Student: The target is the Odoribacter RNA polymerase sigma-24 subunit, ECF subfamily.

Target sequence: MLLNNKRFELFFNTYYEPVYLFSLKYVREEPVAQDIAQNVFVRLYEKRENFYAIEKAKSFAYTTAHNLCLNHLRHSQIAQKYISQREEEEEQNCLHEITYQETLRLLSFAISQLPPQTREIIQLGLEGNNNTEIADLLHISVNTVKSMKKSAYRRLREILGKEYTLLILKLLGW

Starting minibinder: DDAALRLFAAKNPELFAEFQRLTKALRETDDDDKERRNEIGDQFFDLSQAVQDTGDPELIDAFYASMADFLANI

Folding the sequences together gives this model.
């Protein structure tokens, strides 16, 4: 779905504040977070014709904000000394949590669209079971488990989009 | 960046060769050729399962680091 000017305006009004707050939590300086959020939406507007789904535009916005936050922190002389030992860990955890929560929301929806046995295979994997253990629990072959995971991969990729490929692979690699 | 690729190659040259084949194939495939890109995606899934089947945590980590780097540049 292309973001025309009206749809871009609606997207901006909906997501500017969340992107700003995400950036603020990272850089902890309001003027810097405002500049980052503005840059994110300028870049998103420049690429607006490349976005066919709102979830892809949201992913781009948060990825771009994260990169701009990291670039800002890397150029801060005061932060370099402390980031290498402490704030790199906090920055990693903060980004992971926000991206993880958005991804979980999208994954929950996408998983709900899968057939029941496929959902059961994914749930057993999330509980720490490997392919052999899942096969034993469900009384099916390991090859059947792998085939159903491959079907899940295709469907999840269709729903979530190519930018989530790594996360889908990690989810199904259990 | 190159450390993950080197560890991947050292740990399992055959799976690394498949990784290289697939990354090259995807770079050479037009974004508009959805069917070919989906075929390559399916083969990346097969590769990920083969890597997982090795049970080697260092290889698995190297594979996912290499995938993350590749996907960030495309």
């Amino acid at each position: 779905m292309l973001l025309n000017n009206k749809r871009f305006e609606l997207f901006f009004n909906t997501y500017y504040e969340p992107v700003y707050l995400f950036s603020l939590k990272y850089v902890r300086e309001e003027p810097v977070a405002q500049d980052i959020a503005q840059n994110v939406f300028v870049r998103l507007y420049e690429k607006r014709e490349n976005f066919y789904a709102i979830e892809k535009a949201k992913s781009f916005a948060y990825t771009t904000a994260h990169n701009l936050c990291l670039n800002h922190l890397r150029h801060s002389q005061i932060a370099q000394k402390y980031i290498s030992q402490r704030e790199e860990e906090e920055e990693q955890n903060c980004l992971h949590e926000i991206t993880y929560q958005e991804t979980l929301r999208l994954l929950s929806f996408a998983i709900s669209q899968l057939p029941p046995q496929t959902r059961e295979i994914i749930q057993l994997g999330l509980e720490g079971n490997n392919n052999t253990e899942i096969a034993d629990l469900l009384h099916i072959s390991v090859n059947t488990v792998k085939s159903m995971k491959k079907s899940a991969y295709r469907r999840l990729r269709e729903i979530l989009g190519k930018e989530y490929t790594l996360l889908i692979l990690k989810l199904l690699g259990w | 960046d190159d450390a993950a690729l080197r560890l991947f190659a050292a740990k399992n040259p055959e799976l690394f060769a498949e990784f290289q084949r697939l990354t090259k194939a995807l770079r050479e495939t037009d974004d508009d050729d959805k069917e070919r890109r989906n075929e390559i995606g399916d083969q990346f899934f097969d590769l990920s399962q083969a890597v997982q089947d090795t049970g080697d945590p260092e290889l698995i980590d190297a594979f996912y680091a290499s995938m993350a780097d590749f996907l960030a540049n495309i």

Tutor: All structures and binding outcomes here are computational predictions, and none has been measured.

Student: Are the binder substitutions F45Q and D46T tolerated without loss of affinity?

Tutor: Phe45 and Asp46 sit in helix 3, with unknown partners because the starting design has no reliable placement on the target. Predicted affinity falls. The mutant cannot be placed either, so the start remains our baseline.

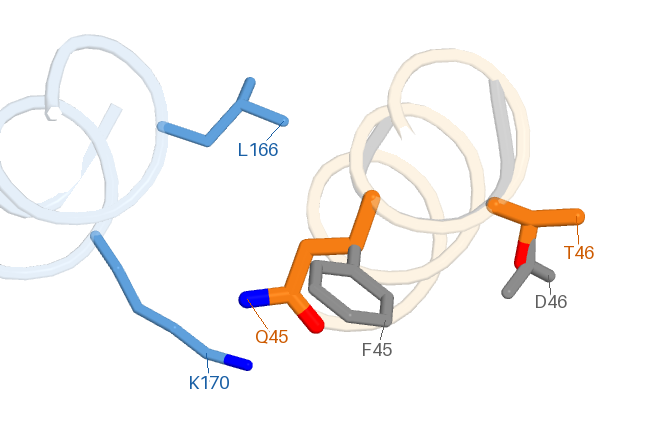
F45Q and D46T, with old side chains gray, new ones orange, and target Leu166 and Lys170 blue. Each close-up shows one of several predicted models, with close polar atoms joined by dashes; the text follows the consensus of the predictions, so the two can differ.

Student: If we introduce R37L and S48R, also in helix 3, should we expect improvement?

Tutor: No, expect a decline. The binding position stays uncertain, so contacts offer no explanation.

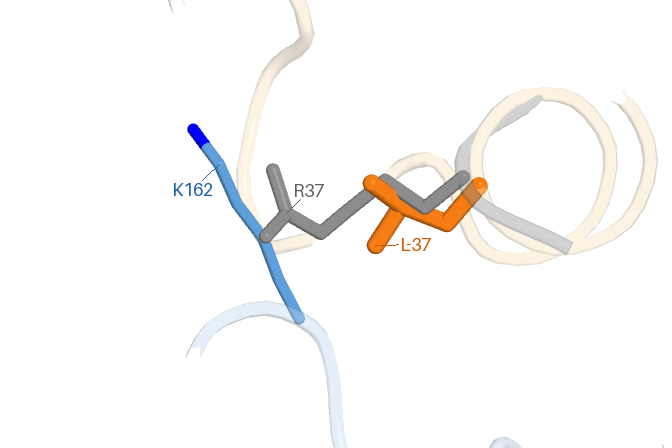
R37L with target Lys162.

Student: Would you expect F45R and D46P to help the binder engage?

Tutor: No, they should hinder it, and again no dependable complex emerges. Proline can disturb a helix, but its effect isn't isolated here.

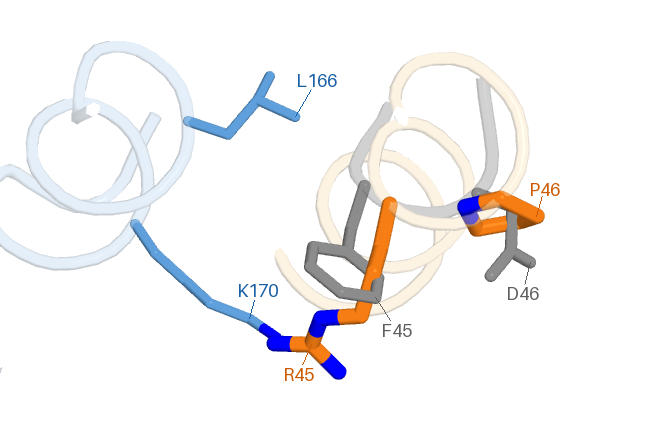
F45R and D46P with target Leu166 and Lys170.

Student: Does helix 3 tolerate G41Y and F44P?

Tutor: Yes, and predicted affinity improves greatly. The binder now has a credible placement: its Tyr41 lies against target Arg157 and makes a backbone hydrogen bond to target Tyr153, while its Pro44 meets target Leu169. Adding bulk at one position and removing it at the other may let the helix settle. This becomes the baseline.

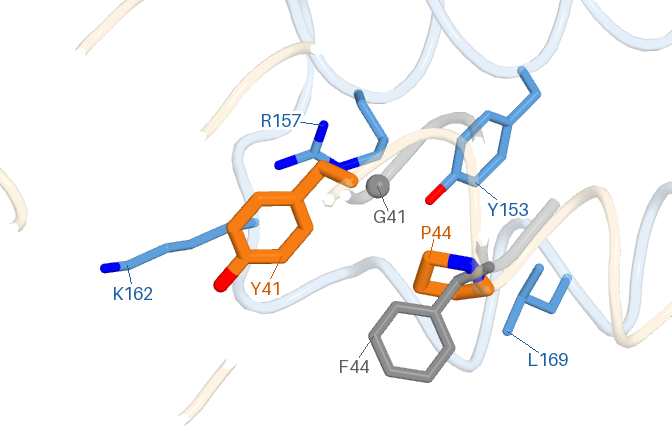
G41Y and F44P with target Tyr153, Arg157, Lys162 and Leu169.

Student: Binder Arg37 is near target Lys162, and Ile74, at the binder's tail, has no lasting contact. Should we expect improvement from R37Q and I74L?

Tutor: Yes, improvement is expected, and both carry forward. Gln37 only grazes target Arg157 and Lys162, Leu74 stays unengaged, and binder Tyr41 gains target Thr165. Relief of repulsion between positive charges is a plausible reason.

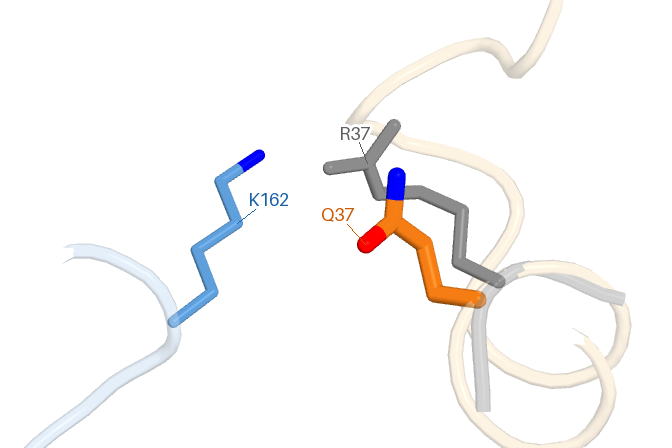
R37Q with target Lys162.

Student: Binder Tyr41 now rests against target Arg157, Lys162 and Thr165, while binder Ser48 brushes target Leu169. Would Y41D and S48A help engagement?

Tutor: No, they should hinder it severely. Asp41 forms a salt bridge with target Arg157 and Ala48 meets target Leu169, but binder Gln49 loses its hydrogen bonds. The new charge pair apparently cannot replace those bonds and the ring's packing.

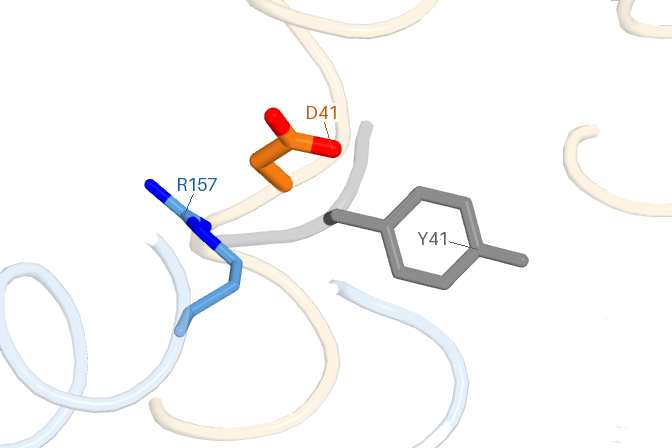
Y41D with target Arg157.

Student: Binder Pro44 contacts target Leu169, and Met67, in binder helix 4, skims target Leu166 and Leu169. Are P44K and M67W tolerated?

Tutor: Yes, with predicted affinity about unchanged, so the baseline stays. Lys44 finds no steady partner, while Trp67 settles against target Leu166. Gains and losses may cancel.

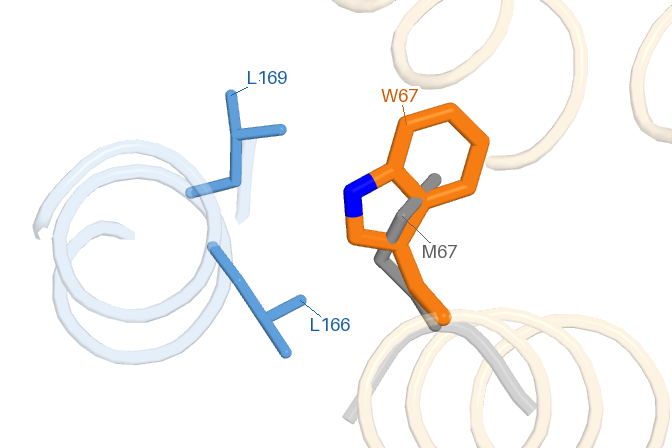
M67W with target Leu166 and Leu169.

Student: Binder Asp42 touches target Lys150 and forms a salt bridge with Arg154. Binder Tyr64 lies against target Leu169 and Lys170, hydrogen bonding to the leucine's backbone. Should D42F and Y64F improve things?

Tutor: No, expect a steep decline, with no reliable placement left. Both substitutions remove polar groups that may anchor the binder, and this mutant cannot separate them.

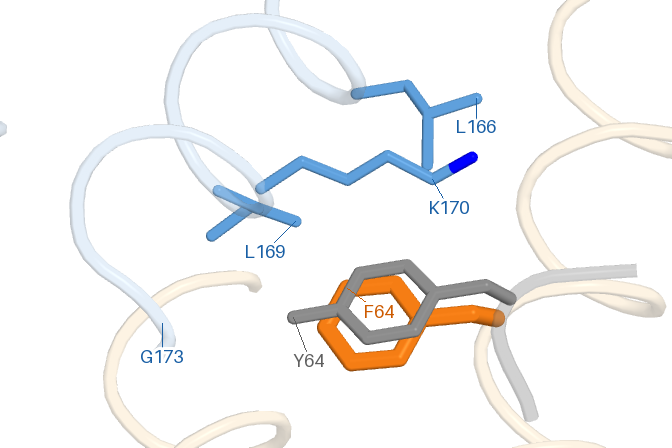
Y64F with target Leu166, Leu169, Lys170 and Gly173.

Student: Binder Phe45 nestles among target Lys149, Lys150, Tyr153, Leu169 and Leu172. Would F45L help, together with Y64L at the tyrosine we just discussed?

Tutor: No, engagement should suffer greatly, and the complex becomes uncertain. Leucine is hydrophobic too, but may not fill the space one or both rings occupy.

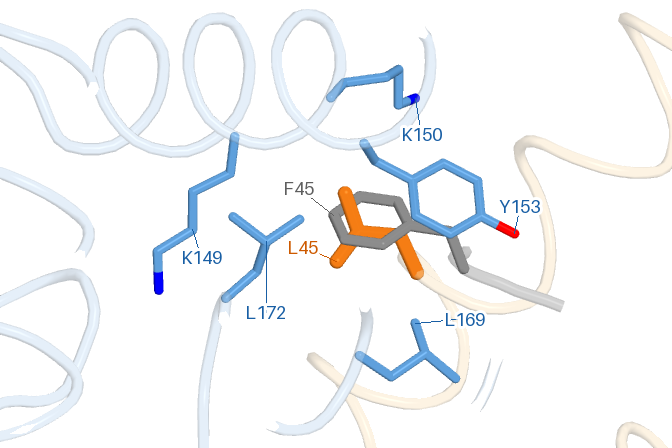
F45L with target Lys149, Lys150, Tyr153, Leu169 and Leu172.

Student: With binder Pro44 on target Leu169 and Phe45 in that same patch, are P44L and F45Y tolerated?

Tutor: Yes, and predicted affinity even improves, giving a new baseline. Leu44 makes only glancing contact with target Leu169, while Tyr45 keeps the patch except Lys149. Binder Asn38 gains a hydrogen bond to target Arg157, and binder Met67 closes onto target Leu169. Replacing proline may steady the helix, though either substitution could be responsible.

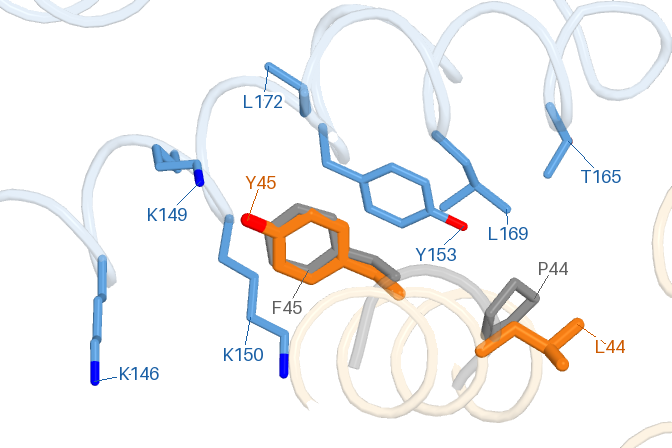
P44L and F45Y with target residues including Lys150, Tyr153, Leu169 and Leu172.

Student: Binder Tyr41 still covers target Arg157, Lys162 and Thr165, and binder Met67 covers target Leu166 and Leu169. If we introduce Y41F and M67Q, should the binder improve?

Tutor: No, expect a large decline. The binder shifts, Phe41 loses target Lys162 and the backbone bond to Tyr153, and Gln67 makes no lasting contact. A polar amide probably suits the target's leucines poorly, although the missing hydroxyl may also matter.

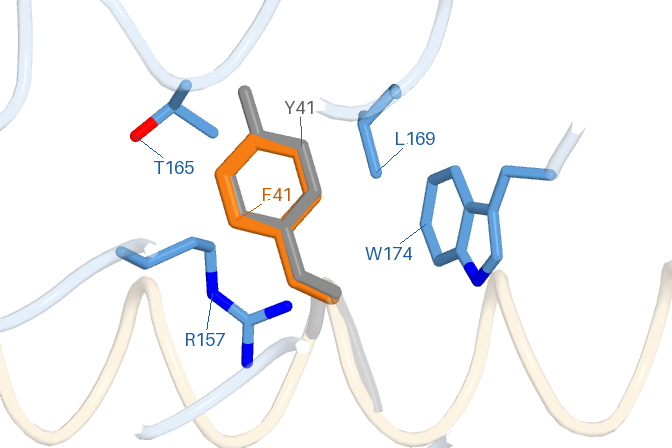
Y41F with target Arg157, Thr165, Leu169 and Trp174.

Student: Binder Asn38 bonds to target Arg157, and binder Tyr45 fills the patch around target Tyr153. Would you expect N38D and Y45I to help?

Tutor: No, they should hinder engagement badly. Asp38 makes a salt bridge with target Arg157, but Ile45 misses target Leu172, and binder Gln49 loses its bond to target Lys149. A short, branched side chain may be a poor replacement for the ring.

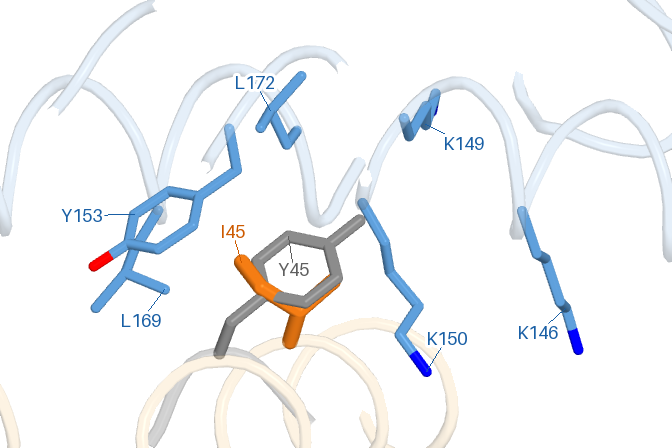
Y45I with target residues including Lys150, Tyr153, Leu169 and Leu172.

Student: Binder Gln52 touches target Gly173, and binder Tyr64 bonds to the backbone of target Leu169. Are Q52M and Y64F tolerated?

Tutor: Yes, modelled affinity is about the same, and neither is kept. Met52 reaches target Gly173 and Trp174, while Phe64 retains the ring's packing without the hydrogen bond. The hydroxyl thus looks dispensable, which points toward D42F as the likelier problem in the earlier pairing.

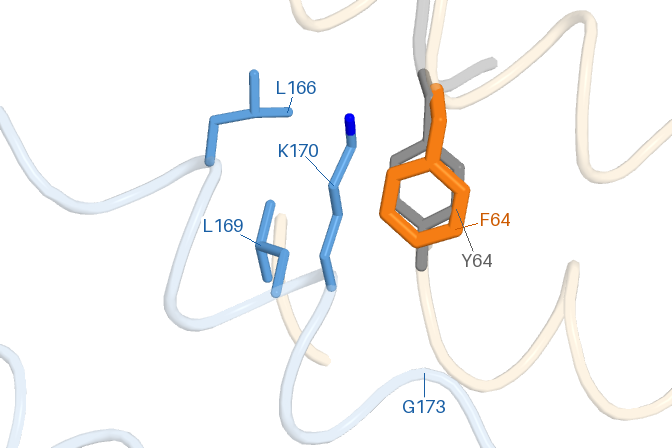
Y64F with target Leu166, Leu169, Lys170 and Gly173.

Student: Binder Tyr45 and Met67 both lean on the target's leucines. Should we expect improvement from Y45R and M67Q?

Tutor: No, expect a sharp decline, and the binder can no longer be placed with confidence. Both likely sacrifice hydrophobic packing, and arginine brings positive charge toward the target's lysines.

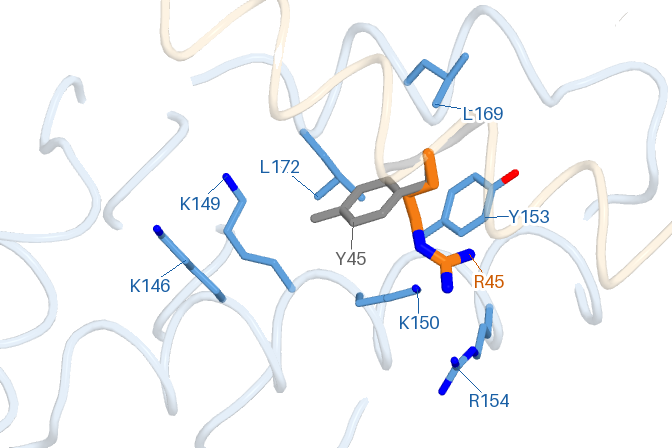
Y45R with target residues including Lys149, Lys150, Tyr153 and Leu169.

Student: Binder Gln49 hydrogen bonds to target Lys149 and the backbone of Leu172, a residue binder Tyr45 also touches. Would Y45F and Q49V help?

Tutor: No, they should hinder engagement greatly. Phe45 fills the familiar patch, but Val49 touches target Lys146 and cannot make those bonds. Since phenylalanine serves at 45 in earlier baselines, losing the glutamine is the likelier cause.

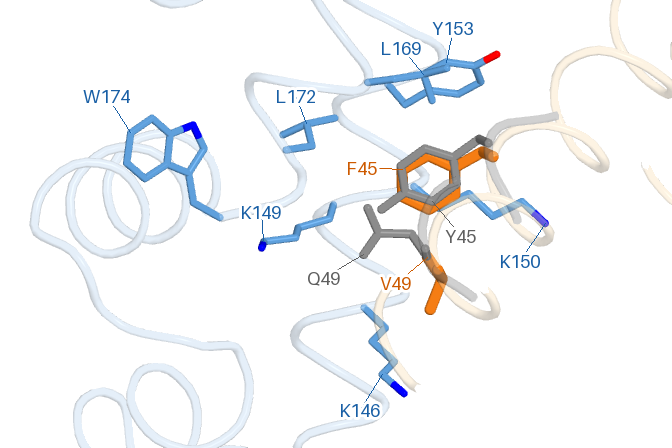
Y45F and Q49V with target residues including Lys146, Lys149, Tyr153 and Leu172.

Student: Binder Gln37 and Asn38 hydrogen bond to target Lys162 and Arg157, respectively. Are Q37N and N38D tolerated?

Tutor: Yes, with predicted affinity essentially unchanged, so the baseline holds. Asn37 loses steady contact, while Asp38 pairs with the charge of target Arg157. That suggests Y45I, more than N38D, explains their earlier joint decline.

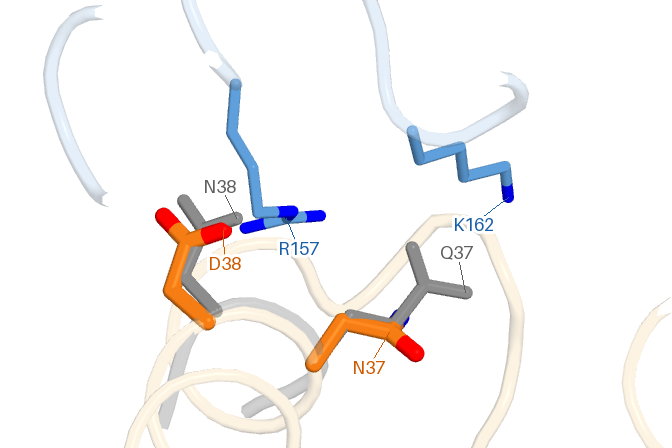
Q37N and N38D with target Arg157 and Lys162.

Student: Binder Gln37 and Tyr41 both reach target Lys162, with the ring also on target Arg157 and Thr165. Should Q37T and Y41Q improve the binder?

Tutor: No, expect no meaningful change, and neither carries forward. Thr37 has no steady partner, but Gln41 lies against target Tyr153 and Arg157, keeping the backbone bond and adding hydrogen bonding to that tyrosine. These contacts may compensate for the ring.

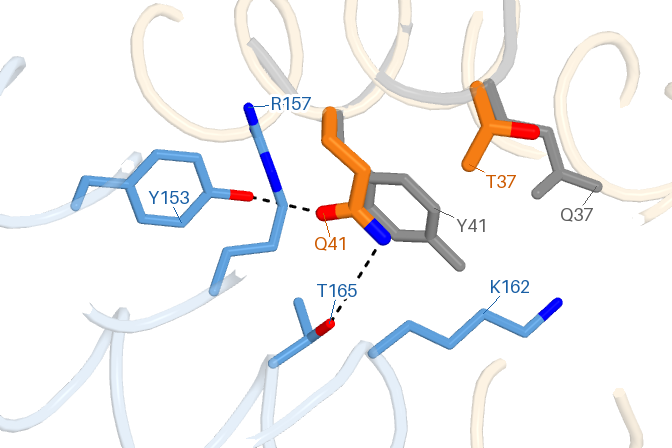
Q37T and Y41Q with target Tyr153, Arg157, Lys162 and Thr165.

Student: Which design is best overall?

Tutor: The one carrying R37Q, G41Y, F44L, F45Y and I74L. It has a confidently modelled interface and is predicted to bind far better than the start.

Final sequence: DDAALRLFAAKNPELFAEFQRLTKALRETDDDDKERQNEIYDQLYDLSQAVQDTGDPELIDAFYASMADFLANL

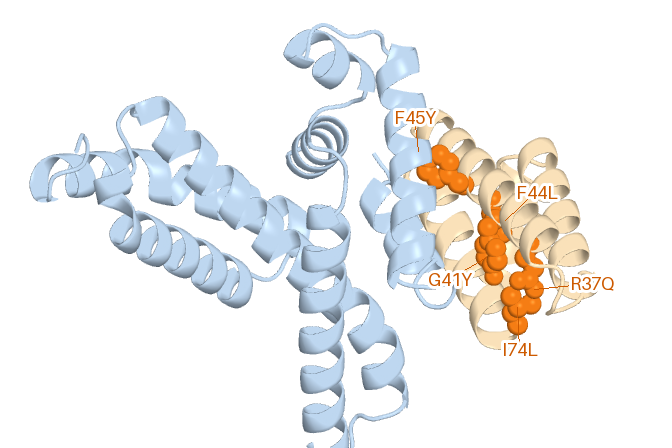
The final complex, with the target pale blue, the binder pale orange, and side chains that differ from the start as orange spheres.

Student: What does this target want from a binder?

Tutor: The predictions favor hydrophobic packing on its leucines, bordered by polar or acidic partners for its lysines and arginines. On binder helix 3, that means an aromatic ring at 45, a hydrogen-bonding glutamine at 49, and aspartates at 42 and 46 facing target Arg154 and Lys150. Position 41 accepts tyrosine or glutamine along target Arg157. On binder helix 4, they favor an aromatic at 64 and a large hydrophobic side chain at 67, with Leu71 resting on target Thr165 and Leu166.

They disfavor positive charge at binder position 37, aspartate at 41, nonaromatic residues at 45 or 64, glutamine at 67, and hydrophobic replacements at 42 or 49. An added salt bridge does not guarantee a predicted gain. Because the substitutions come in pairs, each single-position preference remains an inference.